# Mutating a nanobody against a Chryseobacterium intein N-terminal splicing region

The target is the intein N-terminal splicing region from Chryseobacterium, or possibly one domain of it.

Target sequence: MRRTLPLLALLFFISLSTQVFGQSLVIETLDSYNKMGMTEFQNEVKKMNFKLSDKTQSADFVLNEYEHPTYKFKLSKFEYIKDKSQNRIEFEFNNLHDYKKYMEALQRGGYKETEKGKTITKEPYVDYYKGKQHIRMVLPKENQSAPYSILVFK

Starting nanobody: QVQLVESGGGLVQAGGSLRLSCTASGRISRLRAMAWFRQAPGKEREFLATVYWSSGSTYYMDSVKGRFTISRDKGKNTVYLQMDSLKPEDTAVYYCTAFRSAEPDFAYWGQGTQVTVSS

Modelled complex:
Amino acid sequence: MRRTLPLLALLFFISLSTQVFGQSLVIETLDSYNKMGMTEFQNEVKKMNFKLSDKTQSADFVLNEYEHPTYKFKLSKFEYIKDKSQNRIEFEFNNLHDYKKYMEALQRGGYKETEKGKTITKEPYVDYYKGKQHIRMVLPKENQSAPYSILVFK
Amino acid sequence: QVQLVESGGGLVQAGGSLRLSCTASGRISRLRAMAWFRQAPGKEREFLATVYWSSGSTYYMDSVKGRFTISRDKGKNTVYLQMDSLKPEDTAVYYCTAFRSAEPDFAYWGQGTQVTVSS
């Protein structure tokens, strides 16, 4: 009976690996990335197999961009030097399942829809607020299945 | 800094064709998308078509669907707009745009190229 512990540990590792493999980043994780410095952020996203694709720095902002080599998801951290209200994490993904998980999380988290609109390229978006916490969900265009983007503002 | 350079504009008779090109120069490691817009005199800028850079998926506004084709060459950092069955109403300055974000704060715009379609 006590010799079955290795099997349970194996099942735990398989379950964890499966969740990481097929799962998008949760809102709380994306929000935590806003609160990190760039070095810590890089260490965290490397654990999820994201690869640095570009670093851009100017007098006005710092932008670090990461891409998952398998799924082609894009994860970016935007930091403005002066007007920090636009600091955000932006995560681009490609499937309805992860979108529905974000929508469920927004509802359970007590976020309220505040505005709808379209980007200049006609992607629909919806804004959500919980107190000062702002999230924008950008959806695929009409008759498109992808991409989705979630913007988590600092 | 990123610059977008359009080419291929000009004068064409109605029913004719043109191919626009737009090459991104400078340092672009990964784009979200490239797009074409146009602006006719006295009108607001109009979105026409997008190509998503990684997937190659395309989207067209109804005004150009079936007549215009957007495509990309990732190796050359170039987007194309093949314009067929041109109409006088297509007369405009055509702009290419490159996006790194879903927000316009990281959109790069070309200078534009004139397309004139005579009747």
């Amino acid at each position: 009976m006590r010799r079955t512990l290795p099997l349970l540990a194996l099942l735990f590792f398989i379950s964890l690996s499966t969740q990481v493999f097929g799962q998008s980043l949760v809102i709380e994780t994306l929000d935590s990335y806003n609160k990190m410095g760039m070095t810590e952020f890089q260490n965290e996203v490397k654990k999820m197999n994201f690869k640095l694709s570009d670093k851009t720095q100017s007098a006005d902002f710092v932008l670090n961009e990461y891409e998952h080599p398998t799924y082609k998801f894009k994860l970016s951290k935007f930091e403005y030097i002066k007007d920090k209200s636009q600091n955000r994490i932006e995560f681009e993904f490609n499937n309805l399942h992860d979108y529905k998980k974000y929508m469920e999380a927004l509802q359970r988290g007590g976020y309220k829809e505040t505005e709808k609109g379209k980007t200049i390229t006609k992607e629909p978006y919806v804004d959500y607020y919980k107190g000062k916490q702002h999230i924008r969900m950008v959806l695929p265009k009409e008759n498109q299945s992808a991409p989705y983007s979630i913007l988590v503002f600092k | 800094q990123v610059q977008l350079v359009e080419s291929g504009g000009g004068l064409v008779q109605a029913g004719g064709s043109l191919r626009l090109s737009c090459t991104a120069s400078g340092r672009i490691s990964r784009l979200r998308a490239m797009a074409w817009f146009r602006q006719a005199p006295g009108k607001e800028r109009e979105f026409l078509a997008t190509v998503y850079w990684s997937s190659g998926s395309t989207y067209y506004m109804d005004s150009v669907k079936g007549r215009f084709t957007i495509s990309r060459d990732k190796g050359k950092n170039t987007v194309y707009l093949q314009m067929d069955s041109l109409k006088p109403e297509d007369t405009a300055v055509y702009y290419c745009t490159a996006f790194r974000s879903a927000e316009p704060d990281f959109a790069y715009w070309g200078q534009g190229t004139q397309v004139t379609v005579s009747s």

The site spans a series of target strands and adjoining loops. It offers acidic groups (D54, E65, E90, E92, E123), basic groups (K74, R88, R136, K141) and hydrophobic side chains (F61, L63, F78, I120, V138, L151). The nanobody meets it with all three CDR loops and part of its framework.

Numbering is sequential along each chain, not by an antibody scheme. Below, residues belong to the nanobody unless marked as the target's, and each design is compared with the parent sequence, the best one so far. However plausible they look, all structures and binding effects here are computed, not measured.

## R27→Y/S29→W/Y52→A/F99→W

R27→Y/S29→W/Y52→A/F99→W is a far poorer predicted binder than the starting sequence. In the parent, R27 and S29 of CDR1 engage target D54, Y52 of CDR2 hydrogen-bonds to target E123 and K141, and F99 of CDR3 rests on target I120 and T121. The variant cannot be placed reliably, so lost polar contacts and added bulk are only possible causes.

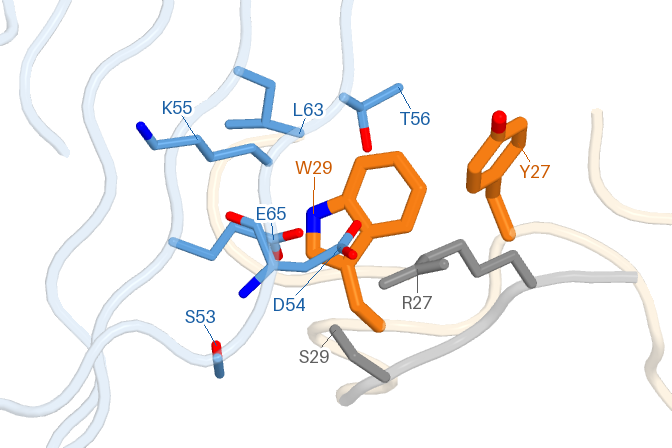
S29→W and R27→Y are overlaid on the parent pose near target S53, D54 and T56, with old side chains gray, new ones orange and target residues blue. The close-ups each come from a single predicted structure, whose polar contacts are dashed; only those that persist from model to model count as bonds in the text.

## F99→V/S101→V/E103→Y

The calculation strongly disfavors F99→V/S101→V/E103→Y. Within CDR3, S101 normally hydrogen-bonds to target R88 and E90, while E103 forms a salt bridge with target R136. No dependable complex emerges, perhaps because valine lacks the hydroxyl and tyrosine the charge, though shrinking F99 may also contribute.

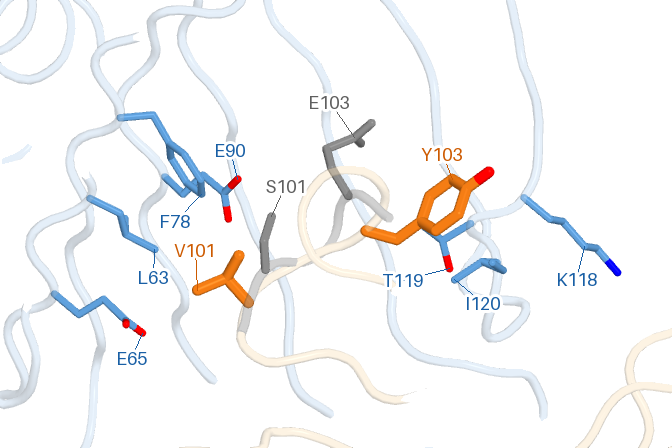
E103→Y and S101→V are shown with target F78, E90 and I120.

## S29→N/R30→Y/R32→H

Predicted binding is reduced by S29→N/R30→Y/R32→H in CDR1. N29 loses serine's hydrogen bond to the backbone of target S53, and Y30 trades a salt bridge with target E67 for packing against target S53. Where R32 pairs with both target E92 and E123, the shorter, largely neutral histidine only hydrogen-bonds to the former, probably a poorer match for this acidic patch.

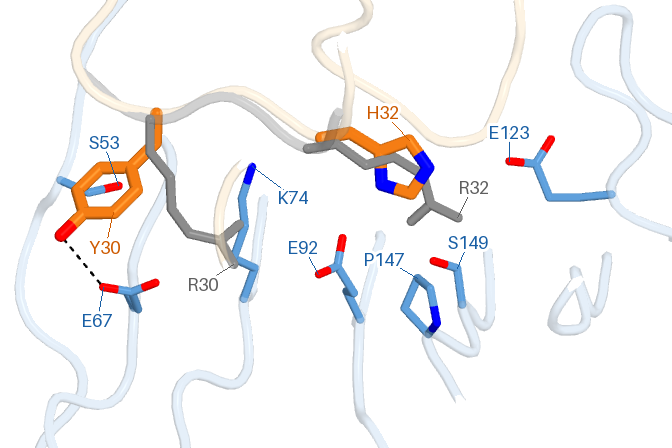
R30→Y and R32→H appear beside target S53, E67, E92 and E123.

## R100→S

On its own, R100→S is predicted to diminish binding greatly. This CDR3 arginine forms salt bridges with target D54 and E65 and hydrogen-bonds to target T56, while its backbone bonds to target K74. With serine, the nanobody has no well-defined placement. A long, positive side chain reaching those carboxylates therefore seems to anchor the loop.

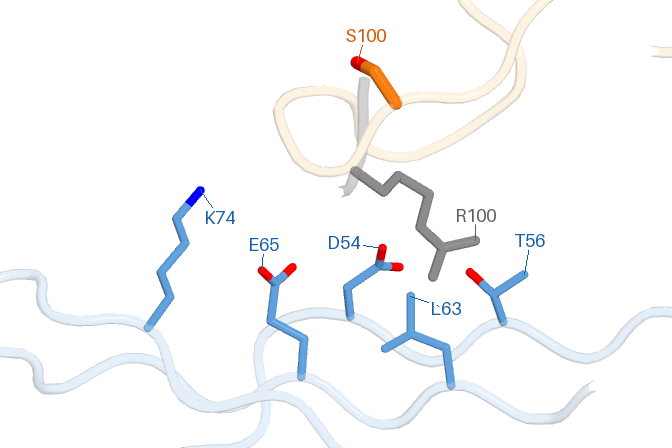
R100→S is shown among target D54, T56, E65 and K74.

## Y52→T/S54→Y/R100→V/S101→N

Y52→T/S54→Y/R100→V/S101→N is heavily disfavored by the calculation. It replaces the hydrogen-bonding Y52 and S101, enlarges S54 at the fringe near target K72, and again removes R100. That last loss might suffice, but without a trustworthy complex the new contacts are unknown.

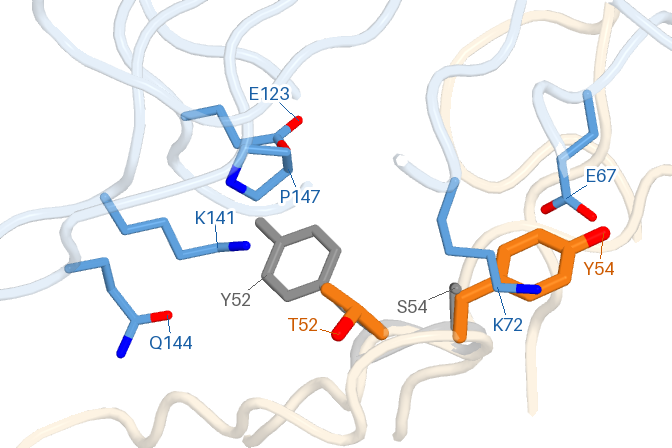
Y52→T and S54→Y are overlaid on the parent pose near target K72, E123 and K141.

## R30→S/R100→L/A102→I/D105→N

With R30→S/R100→L/A102→I/D105→N, predicted binding is sharply reduced. L100 settles against target F61 and L63, I102 against target E123, V138 and L151, and S30 hydrogen-bonds to target D54. However, the salt bridges of R30 and R100 disappear, as do those from D105 to target R88 and from R32 to target E123. The added packing apparently cannot replace this charge pairing.

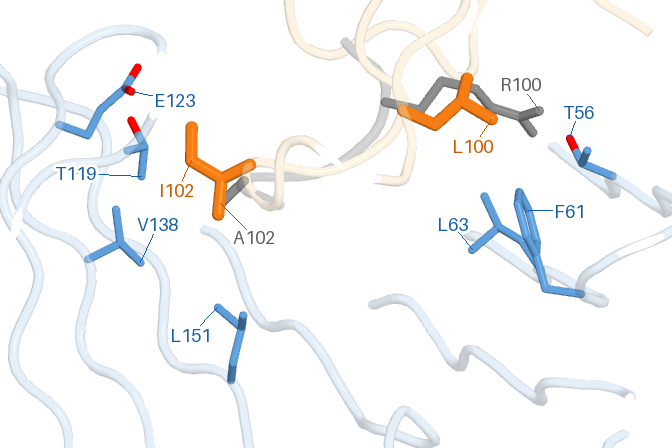
A102→I and R100→L are drawn with target F61, L63, V138 and L151.

## R100→Y/S101→N/D105→S

R100→Y/S101→N/D105→S gives a much poorer predicted binder. In the parent, these residues pair with target D54 and E65, hydrogen-bond to target E90, and hold target Y80 and R88, respectively. The variant's position is uncertain, but its neutral side chains cannot supply the original salt bridges.

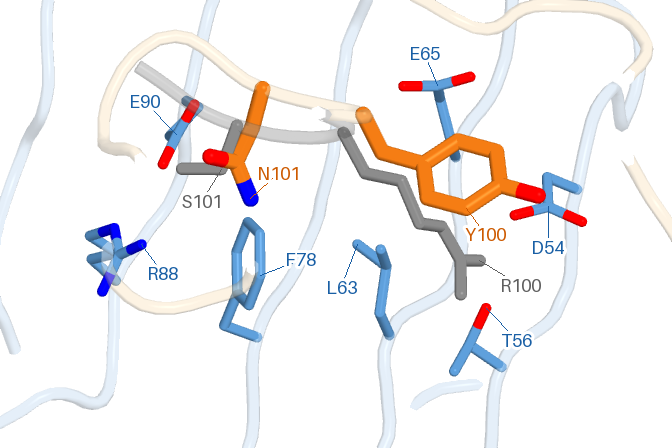
R100→Y and S101→N appear with target D54, E65, R88 and E90.

## R30→Q/S57→I/A102→P

R30→Q/S57→I/A102→P gives a better predicted binder and becomes the parent sequence. Q30 gives up the salt bridge to target E67 but hydrogen-bonds to target S53 and lies against target E65 and K74. The backbone of neighboring L31 gains a bond to that lysine. I57, like serine, only grazes target Q144. P102 keeps contact with target V138 while losing a backbone hydrogen bond to target E90. Either a better-seated CDR1 or a stiffer CDR3 could explain the gain.

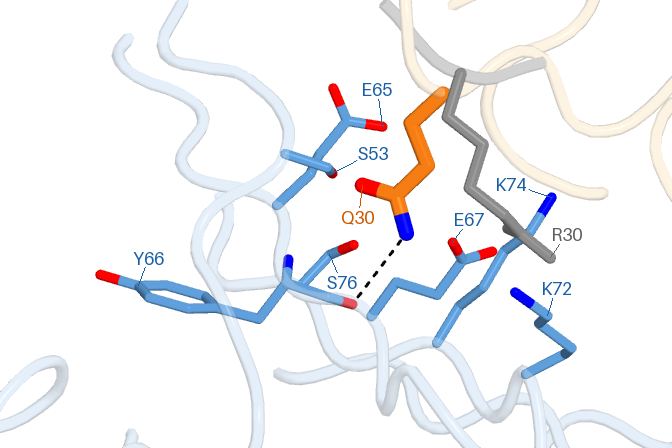
R30→Q is shown near target S53, E65, E67 and K74.

## A33→E

A33→E is predicted to boost binding and is carried forward. Alanine at this CDR1 position makes no lasting contact, whereas glutamate reaches a salt bridge with target K141 and a hydrogen bond with target T121. These additions, with small adjustments elsewhere, appear to outweigh the nearby negative charge of target E123 and the loss of the L31 backbone bond.

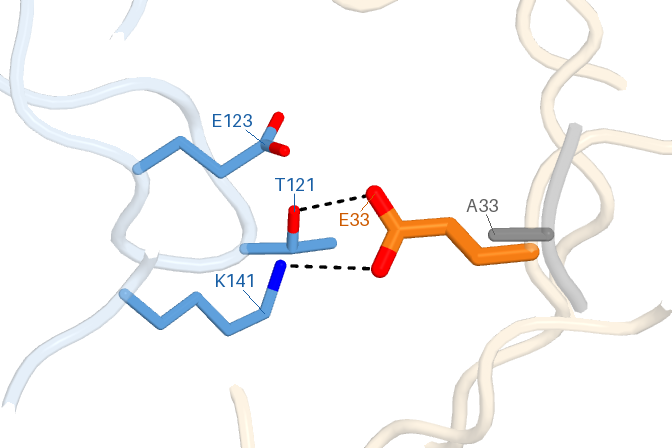
A33→E is drawn with target T121, E123 and K141.

## R27→Y/S101→G/E103→L/D105→A

Predicted binding falls steeply with R27→Y/S101→G/E103→L/D105→A. Y27 only brushes target D54, arginine's former salt-bridge partner. G101 and A105 abandon the polar network around target Y80, R88 and E90, and L103 still touches target L151 but cannot pair with target R136. The combined loss suggests that this part of CDR3 needs its polar groups.

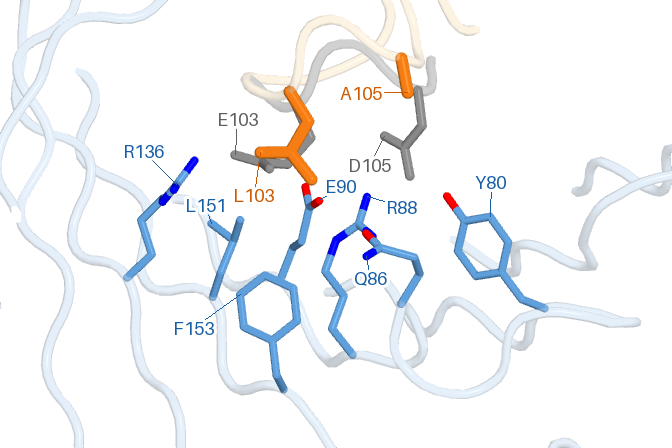
E103→L and D105→A appear beside target Y80, R88, R136 and L151.

## R100→Y/S101→L/P102→E/D105→N

The calculation strongly disfavors R100→Y/S101→L/P102→E/D105→N. The mutations remove the charges that pair with target D54 and R88 and the hydroxyl that bonds to target E90. They also put a carboxylate where proline meets hydrophobic target V138. No convincing bound arrangement is found, so the cause remains open.

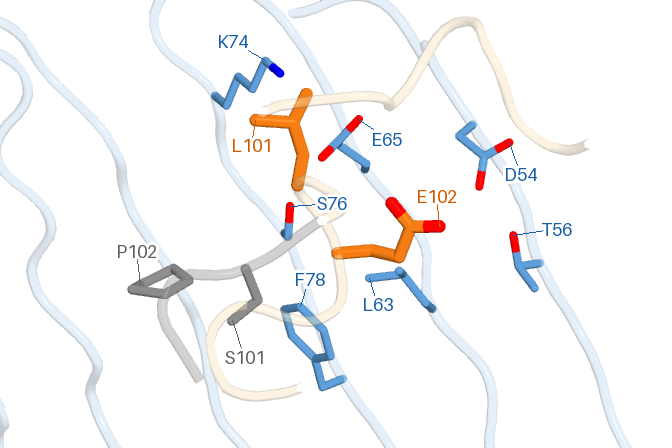
P102→E and S101→L are overlaid on the parent pose near target L63, E65, K74 and F78.

## R32→S/E33→Q/F106→Y

R32→S/E33→Q/F106→Y is predicted to diminish binding severely. S32 no longer reaches target E92 and E123, and Q33 offers hydrogen bonds to target E123 and K141 in place of the salt bridge to the latter. In CDR3, Y106 stays on target F61 and L63 but exchanges target F78 for T56. Lost charge pairing in CDR1 is a likely, though unisolated, cause.

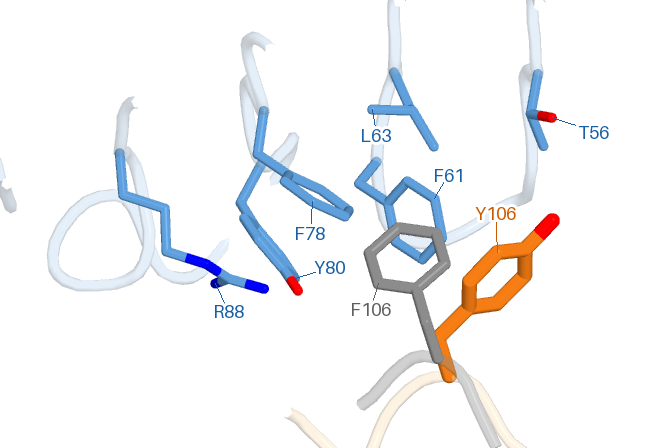
F106→Y is shown among target T56, F61, L63 and F78.

## M34→I

M34→I leaves predicted binding essentially unchanged, and the parent is retained. Neither side chain at this CDR1 position makes steady contact with the target. Framework W109 loses its packing against target I120, with little apparent cost.

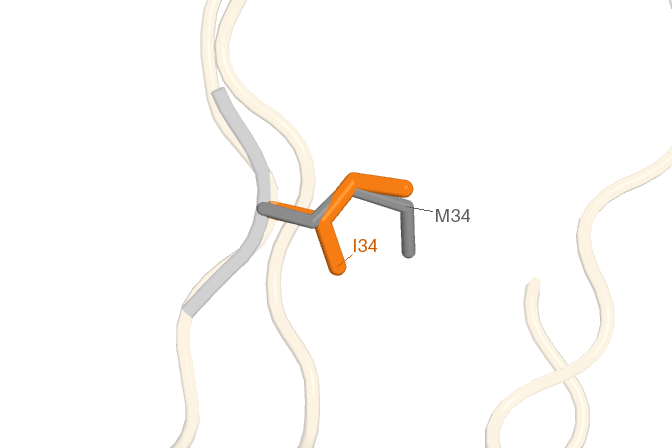
M34→I is shown with no target residue close enough to draw.

## E33→D/Y59→V/S101→Y

A far poorer predicted binder results from E33→D/Y59→V/S101→Y. Aspartate shortens the side chain that reaches target K141, valine removes a CDR2 ring lying on target K122 and K141, and tyrosine adds bulk where serine bonds to target R88 and E90. Any of these could matter, and the modelled complex is too uncertain to distinguish them.

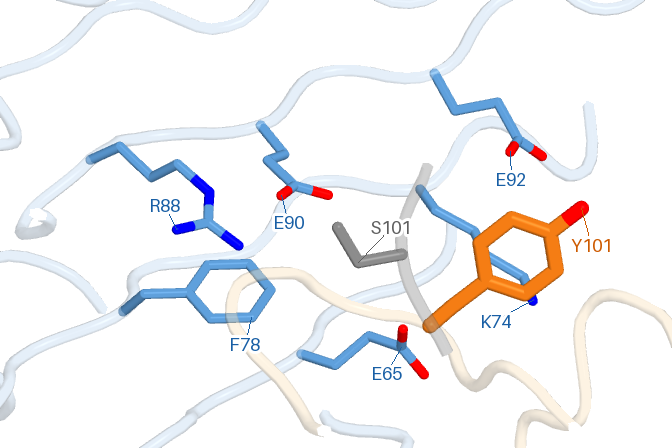
S101→Y is overlaid on the parent pose beside target F78, R88 and E90.

## Q30→T/M34→I/P102→V/F106→A

Predicted binding is improved by Q30→T/M34→I/P102→V/F106→A, and all four mutations pass into the parent sequence. V102 extends proline's contact with target V138 to target L151, plausibly a better hydrophobic fit. T30 stays against target S53 but leaves target D54, and I34 remains off the interface. A106 keeps target F78 while giving up target F61 and L63, so a large ring is dispensable in this combination. The contacts only partly explain the gain, and no single mutation can take the credit.

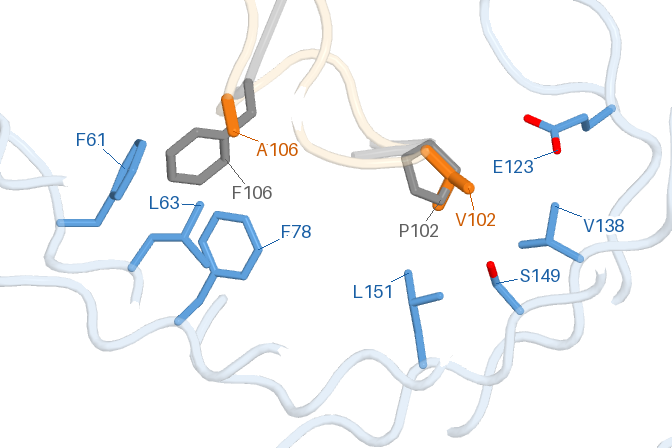
P102→V and F106→A are drawn with target F61, F78, V138 and L151.

## R27→S/Y52→S/Y59→S/Y108→K

R27→S/Y52→S/Y59→S/Y108→K greatly reduces predicted binding. S27 loses the salt bridge to target D54, and S52 loses tyrosine's contacts with target E123, K141 and P147. S59 retains target K141 but not target K122 or E142, while K108 drops a marginal contact with target T56. Serine is probably too short to cover the surface that arginine and the CDR2 rings reach.

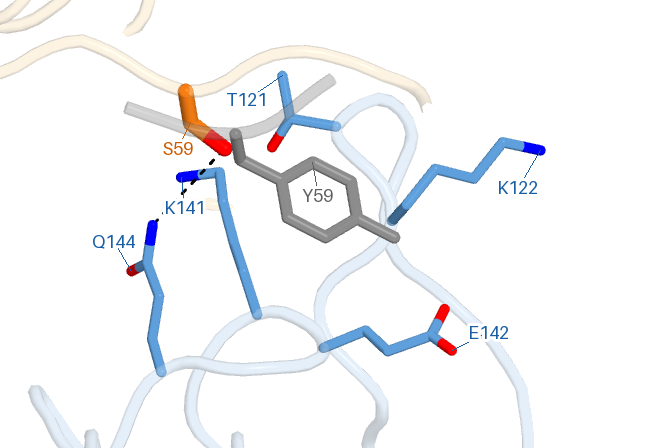
Y59→S appears with target K122, K141 and E142.

## E33→N/I34→M/F99→L

E33→N/I34→M/F99→L is disfavored by the calculation. N33 forfeits the salt bridge to target K141 and the hydrogen bond to target T121, and L99 keeps target I120 but loses target T121. Since the exchange at position 34 was about neutral on its own earlier, the other two mutations are the likelier causes.

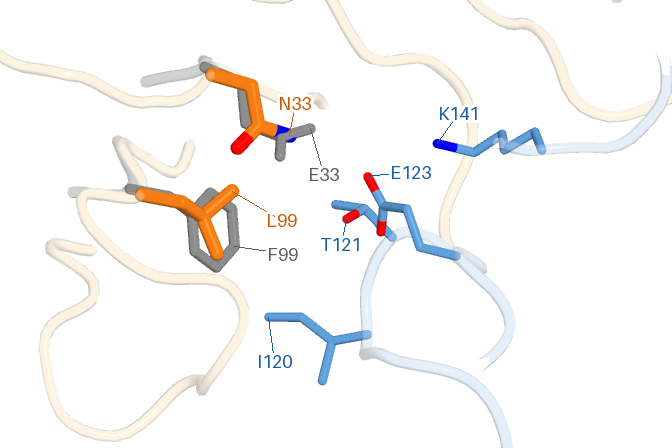
E33→N and F99→L are shown near target I120, T121 and K141.

## V102→M

V102→M makes a poorer predicted binder, so valine stays. Methionine still meets target L151 but leaves target V138 for target T119. Compact, branched valine seems to fit against the two hydrophobic residues better than a longer, flexible chain does.

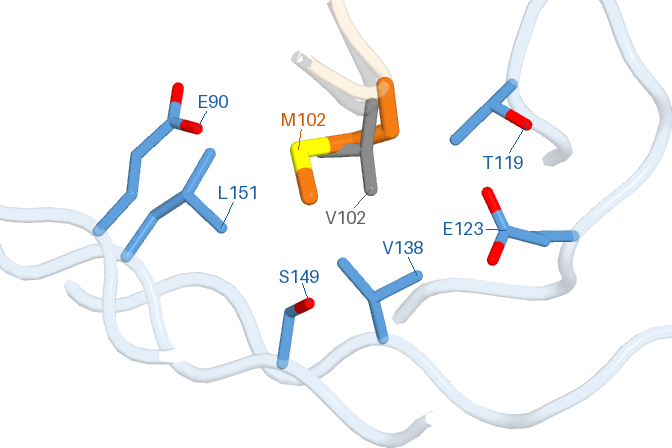
V102→M is drawn with target T119, V138 and L151.

## The resulting nanobody and the target's preferences

The best design overall carries R30→T/A33→E/M34→I/S57→I/A102→V/F106→A. It is a far better predicted binder than the start, with a confidently modelled interface.

Final sequence: QVQLVESGGGLVQAGGSLRLSCTASGRISTLREIAWFRQAPGKEREFLATVYWSSGITYYMDSVKGRFTISRDKGKNTVYLQMDSLKPEDTAVYYCTAFRSVEPDAAYWGQGTQVTVSS

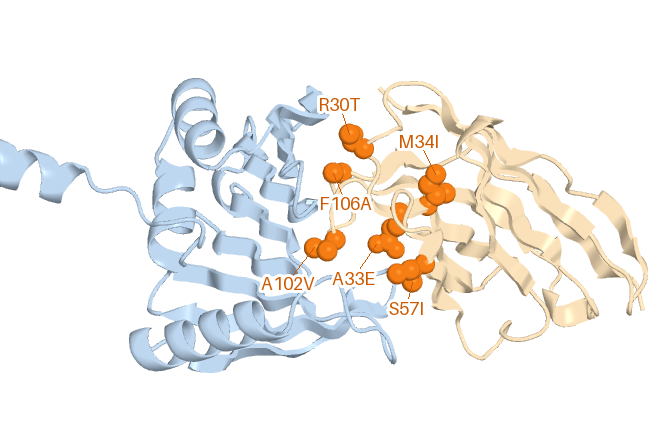
The whole complex shows the target in pale blue and the nanobody in pale orange, with side chains that differ from the start as orange spheres.

The predictions favor a binder that answers the target's charges with opposite ones. Single mutations give the clearest support for R100 against target D54 and E65, and for E33 against target K141. Combined mutations suggest also keeping R27 for target D54, R32 for target E92 and E123, E103 for target R136, and D105 for target R88.

Around these pairs, the favored design has a small hydroxyl side chain at 101 for target E90, a compact hydrophobic one at 102 for target V138 and L151, and aromatic rings at 52, 59 and 99 for the surface around target I120, T121 and K141. Positions 30, 34, 57 and 106 tolerate at least some change. The calculations argue against trading the central salt bridges for hydrophobic bulk, cutting back the CDR2 tyrosines, or lengthening residue 102 to methionine.